# Shaping a minibinder against the antitoxin HigA

The target is HigA, an HTH-type transcriptional regulator and antitoxin from Chitinophaga: MKQKKSFLLETPSFEKEYEVIMEKIDVLMKKGSGNLSKADAKELQALVNIAHNYEEKNYSLPMPKTLEGIIELKMFEMKLNQKEMAELLEVTASKLSQILNRKREPDLDFIRNMYKKLHIDPKFIMEHI

The starting design is a minibinder of 63 residues: MLTLEELAEQARRMIERYGGPDDDASGRQQLLGLLRSILADAALQDSSSPETREIWDIYEAAR

This is the structural model for those sequences.
Amino acid sequence: MKQKKSFLLETPSFEKEYEVIMEKIDVLMKKGSGNLSKADAKELQALVNIAHNYEEKNYSLPMPKTLEGIIELKMFEMKLNQKEMAELLEVTASKLSQILNRKREPDLDFIRNMYKKLHIDPKFIMEHI
Amino acid sequence: MLTLEELAEQARRMIERYGGPDDDASGRQQLLGLLRSILADAALQDSSSPETREIWDIYEAAR
């Protein structure tokens, strides 16, 4: 791995900026749980957000293999708990829990709301029938 | 806004779903990034809470 900012003959590396951000994150993480000041926690959040921009462009989670996995990923992305997701999908919290735990099959209305409200590609839905 | 308990639950579910040995390197890197996001949110609320410590431990075990 080359030190690109030391040699102006090469295109700047996206990896170098990410490595600097990750080093700063590492310093904060090494303080340990309970040893982050409020200022530290705010800095950690800012650094993590910057790192996230790089990670979204350069890495990908494996595609969830199940409908419940896709819904759980959407809950994370949208910062929703199960009750809030159930409200969005227009089902009871109990019905959503049963579907997420594979105790109940999603019906057509549930599948429509996965598409309309969560923007889940119908191709992925068909692959999990 | 998720509570500390809900953030800890998110971390548990993410590792349950994506923390298996069949992850590729790209998926592992993105998982770690998402766990760091959950941790940062929890630490900002209360860096010393049991929930923040649990999220921290989940991240360190996955790293």
């Amino acid at each position: 791995m080359k030190q690109k900012k030391s040699f102006l003959l090469e295109t700047p590396s996206f990896e170098k900026e990410y490595e600097v951000i990750m080093e700063k994150i590492d310093v904060l993480m090494k303080k340990g749980s309970g040893n982050l000041s409020k200022a530290d926690a705010k800095e950690l959040q800012a650094l993590v957000n910057i790192a996230h921009n790089y990670e979204e462009k350069n890495y990908s989670l494996p595609m969830p293999k199940t409908l419940e996995g896709i819904i759980e990923l959407k809950m994370f992305e949208m910062k929703l708990n199960q009750k809030e997701m159930a409200e969005l999908l227009e089902v009871t919290a109990s019905k959503l829990s049963q579907i997420l735990n594979r105790k109940r099959e999603p019906d057509l209305d549930f599948i429509r709301n996965m598409y309309k409200k969560l923007h889940i590609d119908p191709k992925f839905i068909m692959e999990h029938i | 806004m998720l509570t500390l308990e809900e953030l800890a639950e998110q971390a548990r579910r993410m590792i349950e779903r994506y923390g298996g040995p069949d992850d590729d390197a790209s998926g592992r890197q993105q998982l770690l990034g998402l766990l760091r996001s959950i941790l940062a949110d929890a630490a900002l609320q209360d860096s010393s809470s049991p929930e923040t410590r649990e999220i921290w431990d989940i991240y360190e075990a996955a790293r």

The binder lays three helices across the site. Helix 1 faces the acidic target residues E68 and E72, while the binder's N-terminus reaches the target loop at K79 and N81. Helix 2 runs from the target's Y59–P62 loop to a target helix bearing A41, Q45 and V48. Helix 3 covers target M29 and the loop just beyond it.

All structures and binding changes here are computed by a model, not measured. Each step mutates the current lead, the best design so far, and is compared with it.

## The two ends of helix 2

Step 1 makes S26D+S47D. This variant's predicted affinity probably stays level with that of the starting design. Both serines originally hydrogen bond to target backbone: binder S26 to S60, and binder S47 to G34 and L36. Binder D26 instead rests against target P62, and D47 has no lasting partner. The binder also shifts, bringing its L7 against target F76 and K79. New contacts may offset the lost bonds, but the pair is not carried forward.

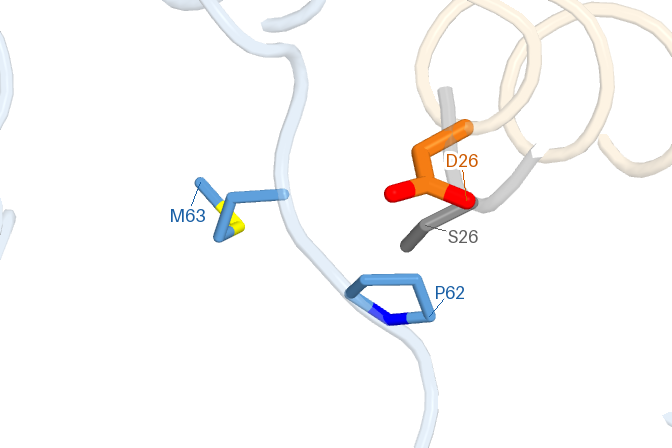
S26D near target P62 and M63, with the old binder laid onto the new pose, the old side chain in gray, the new one in orange and target residues in blue. Only one of the repeated predictions is pictured each time, with dashes for its possible hydrogen bonds; only those that persist from model to model count as bonds in the text.

Step 2 tries S26H, which is predicted to bind the target about as well as the lead. The histidine gives up the serine's hydrogen bond to target S60 and lies against target P62. Rings often stack well on proline, so this may be an even trade. The lead keeps S26.

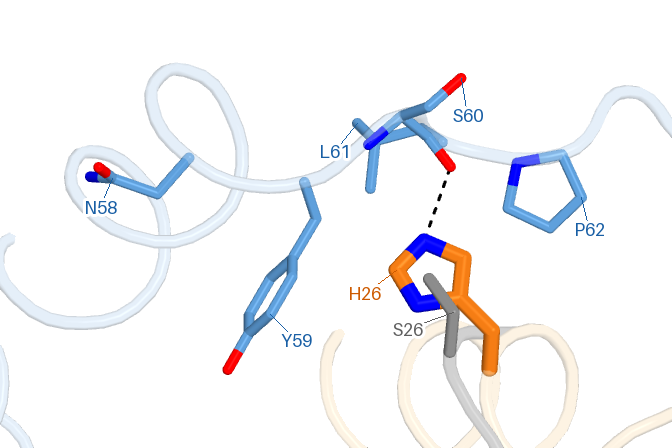
S26H beside the target stretch from N58 to P62.

If we introduce M1Q+L44V in step 3, we see tighter predicted binding. Binder position 1 makes no consistent contact as either residue. Binder L44 lies against target A41 and K42, with a backbone hydrogen bond to target K38, whereas V44 sits against target A41 and Q45. The shorter, branched side chain may fit this helical surface more closely, although this step alone cannot separate the two mutations. Both enter the current lead.

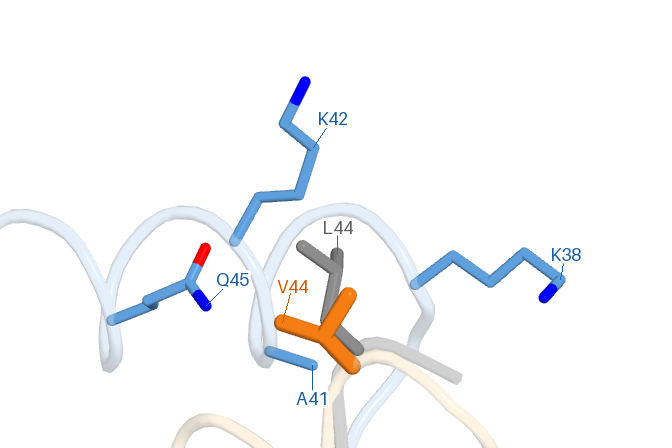
L44V with target K38, A41, K42 and Q45.

Step 4 places S47P in the loop after helix 2, and the modelled affinity probably matches the lead's. The serine's hydrogen bond to the backbone of target L36 gives way to nonpolar contact with the same residue. Either kind of interaction seems acceptable here, and S47 stays.

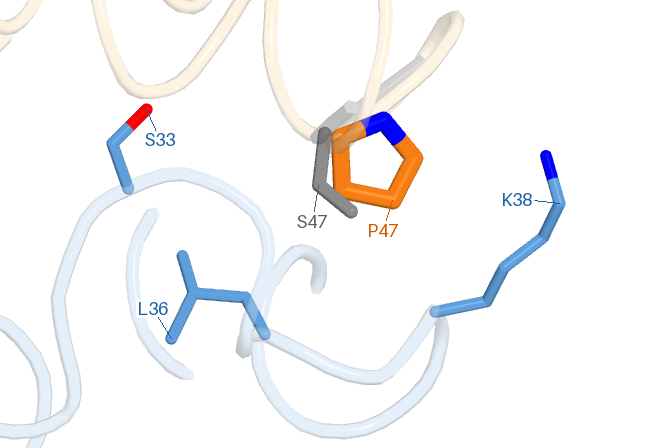
S47P with target S33, L36 and K38.

## Around target L61 and P62

In step 5, the L31Y variant is expected to bind much as the lead does. Binder L31, in helix 2, only grazes target L61, and tyrosine does no more. The larger ring apparently finds no extra target surface to cover, and it is not kept.

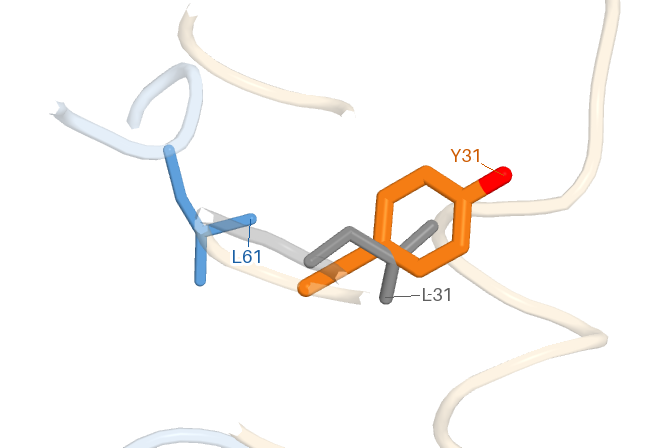
L31Y near target L61.

With L31M in step 6, predicted binding holds steady. Methionine loses even the glancing contact with target L61. Elsewhere, binder R17 trades its salt bridge to target E72 for other contacts, including packing against target E68 and E72. Three side chains now give similar results at binder position 31, suggesting that it contributes little to the interface. Leucine remains.

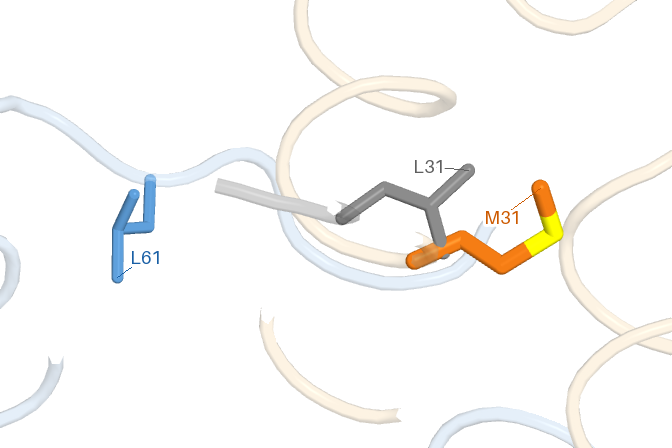
L31M near target L61.

Step 7 combines Q30V+S37I, and the computed affinity probably stays level with the current lead's. Binder Q30 touches target Y59, S60 and L61, and valine keeps Y59 and L61. Binder S37 only brushes target V48 and K79, whereas isoleucine settles against target V48, H52 and F76. Meanwhile, binder L2 comes away from target K79 and L80. Added hydrophobic contact in the middle of the site may be cancelled by losses elsewhere, and neither mutation is retained.

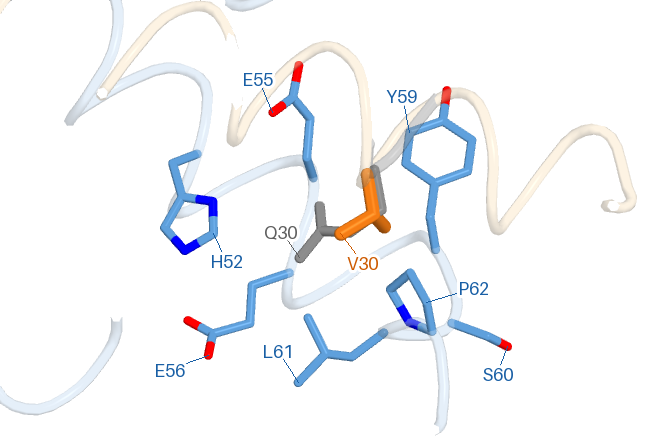
Q30V among target H52, E55, E56, Y59, S60 and L61.

Step 8 makes Y18L in helix 1, and the variant is predicted to bind about the same. The tyrosine lies against target L61 and P62, while leucine has no stable contact. Nearby, however, binder D22 meets target P64 and the backbone of K65, and binder D24 forms a salt bridge with that lysine. These gains may compensate for the missing ring, so a level result need not mean that the original residue is idle. The lead keeps Y18.

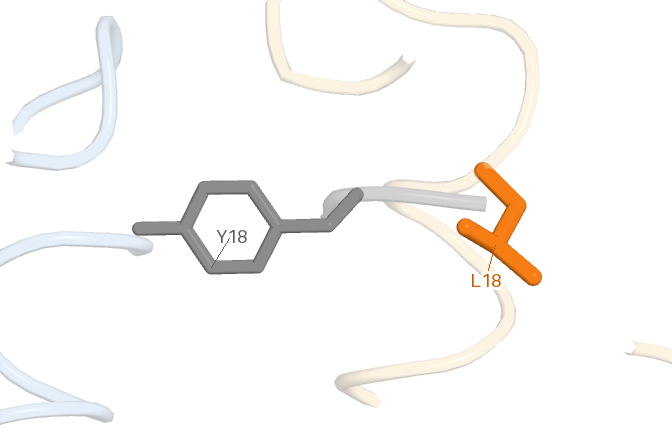
Y18L, with the old binder laid onto the new pose and no target residue close enough to be drawn.

Introducing Q30A in step 9 gives tighter predicted binding. Alanine touches target Y59, S60 and L61, just as glutamine does, so the contacts do not explain the gain. Alanine favors helical structure and might steady the early part of helix 2, but that is only a conjecture. Q30A joins M1Q+L44V in the current lead.

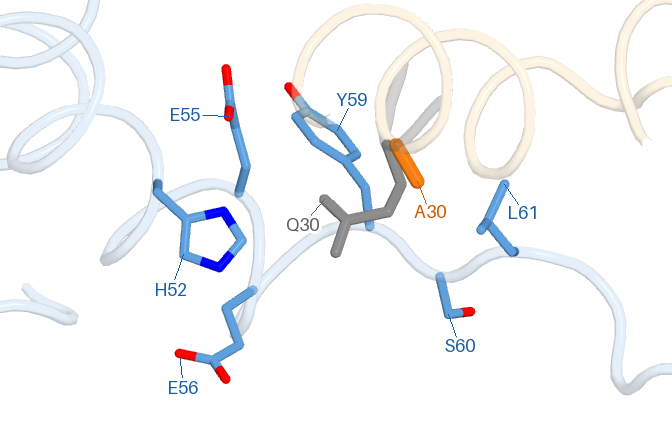
Q30A among target H52, E55, E56, Y59, S60 and L61.

## Helix 1 and its flanking loops

Step 10 makes Q10M+M14Y, and the predicted affinity probably sinks below the current lead's. Both original binder residues rest on target F76. Binder M10 keeps that contact and adds target M75. Binder Y14 leaves F76 for target P62 and L73, hydrogen bonding to the P62 backbone, and binder S26 loses touch with target Y59. Flexible methionine at position 14 may suit the phenylalanine better than a rigid ring does, but neither mutation is tested alone. The pair is dropped.

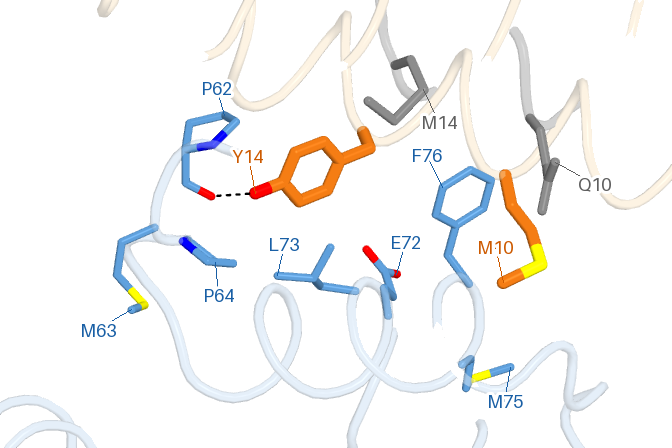
Q10M+M14Y with target P62, E72, L73, M75 and F76.

In step 11, the D23L variant is predicted to bind the target better. Binder D23, in the loop between helices 1 and 2, has no regular partner, whereas leucine reaches target P62. Helix 1 also gains contacts: binder Y18 hydrogen bonds to the P62 backbone, binder R13 lies against target E72, and binder R17 forms a salt bridge with target E68. Binder L34 loses its contact with target L61.

A proline ring offers a nonpolar surface that leucine can cover without the cost of stripping water from a carboxylate. That contact, together with the changes along helix 1, plausibly accounts for the gain. D23L is carried forward.

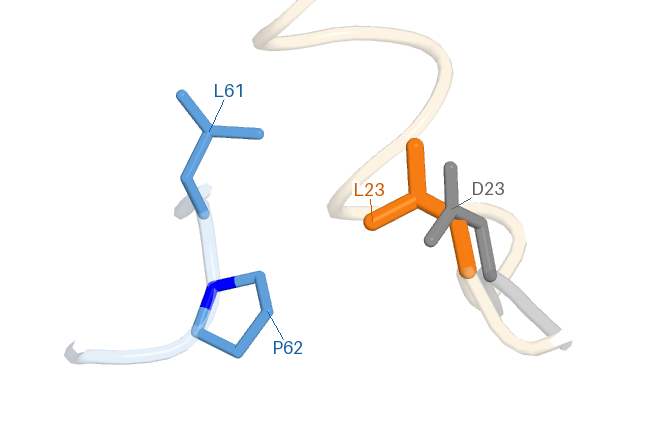
D23L beside target L61 and P62.

If we introduce L2Q in step 12, we see looser predicted binding. Binder L2 nestles against target K79, L80 and N81, but glutamine only skims L80. Binder R13 and Y18 also lose contact with target F76 and L73, respectively. The leucine seems to hold the N-terminus against this loop through nonpolar packing, which a polar amide of similar size replaces poorly. L2 stays.

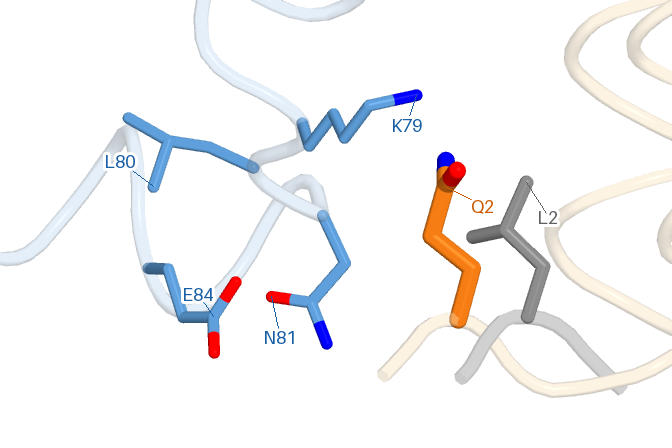
L2Q with target K79, L80, N81 and E84.

## The target's Y59 loop and acidic patches

Step 13 makes A30Y, and the modelled affinity probably remains level with the lead's. Tyrosine keeps alanine's contacts with target Y59, S60 and L61, adds target E55 and hydrogen bonds to target E77. At the same time, binder Y18 loses both its packing and its hydrogen bond at target P62, which may cancel the benefit. Alanine is kept, although the tolerance for a large ring argues against small size as the explanation for Q30A.

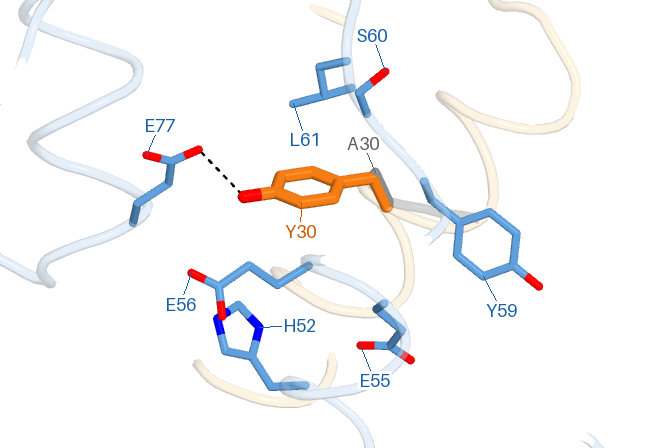
A30Y with target E55, Y59, S60, L61 and E77.

Step 14 restores the first residue with Q1M, and this variant is expected to bind about as well as the lead. Binder Q1 scarcely reaches target E84. Methionine hydrogen bonds to it through the backbone, which needs no particular side chain. This indifference suggests that L44V supplies the gain in step 3, though the comparison is made in a later design. The lead retains Q1.

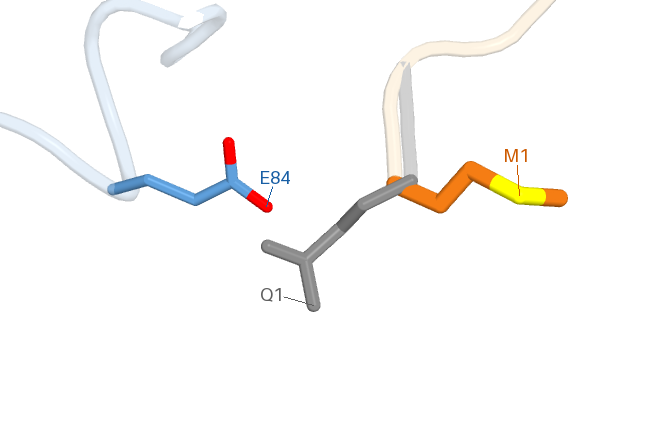
Q1M near target E84.

With R17K in step 15, computed binding is steady. Binder R17 forms salt bridges from helix 1 to target E68 and E72. Lysine keeps the bridge to E72 and hydrogen bonds to the backbone of target G69, while binder Y18 loses its bond to target P62. Either positive side chain appears to suit this acidic patch, and R17 remains.

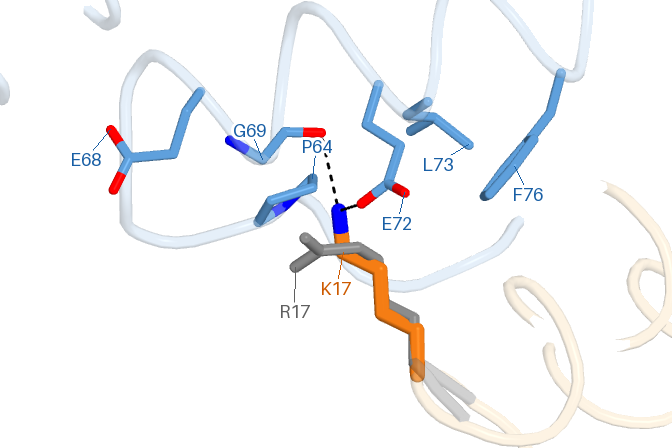
R17K with target E68, G69, E72 and their neighbors.

Step 16 makes A30E, and the predicted affinity probably stays level with the current lead's. Glutamate touches target Y59, S60 and L61, as alanine does. Binder G27 gains a backbone hydrogen bond with target S60, while binder R17 loses its salt bridge to target E68. The contacts leave unexplained why glutamate matches alanine when the similarly shaped glutamine ranks below it in an earlier design. A30 stays.

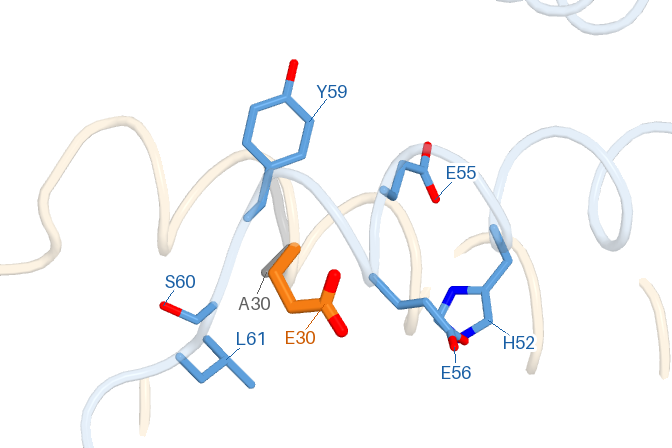
A30E among target H52, E55, E56, Y59, S60 and L61.

## The whole interface

The best design of the series carries M1Q+D23L+Q30A+L44V: QLTLEELAEQARRMIERYGGPDLDASGRQALLGLLRSILADAAVQDSSSPETREIWDIYEAAR

It is predicted to bind far better than the starting design, and its interface is modelled with confidence.

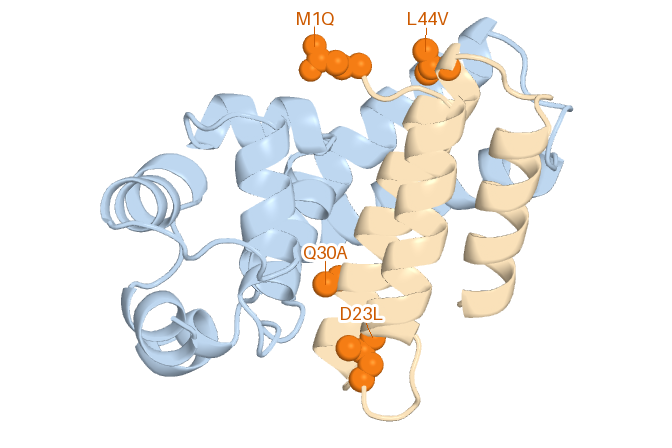
The whole final complex, with the target in pale blue, the binder in pale orange and the side chains that differ from the start as orange spheres.

The predictions favor aliphatic side chains at three separate places on the binder: L2 against the target's K79–N81 loop, L23 on target P62, and V44 against target A41, K42 and Q45. At binder position 30 they prefer alanine to glutamine, with tyrosine and glutamate doing about as well as alanine. Binder positions 1, 26, 31 and 47 tolerate the replacements tried, as does 18, where neighboring contacts rearrange.

Complementary charges line the modelled interface. Binder R13 and R17 meet the target's E68 and E72 patch, and lysine also serves at 17. Binder R36, D41 and R63 pair with target E55, K79 and D26, respectively, while the hydrophobic binder residues L39, W56 and Y59 cover target M29. Apart from R17, these residues are never mutated, so their importance is inferred from contacts alone.

The predictions disfavor polar glutamine at binder position 2 and the Q10M+M14Y pair beside target F76. They also give no reward for bulk that gains contacts in one place while losing as much in another. What they favor is modest nonpolar packing that leaves the surrounding salt bridges in place.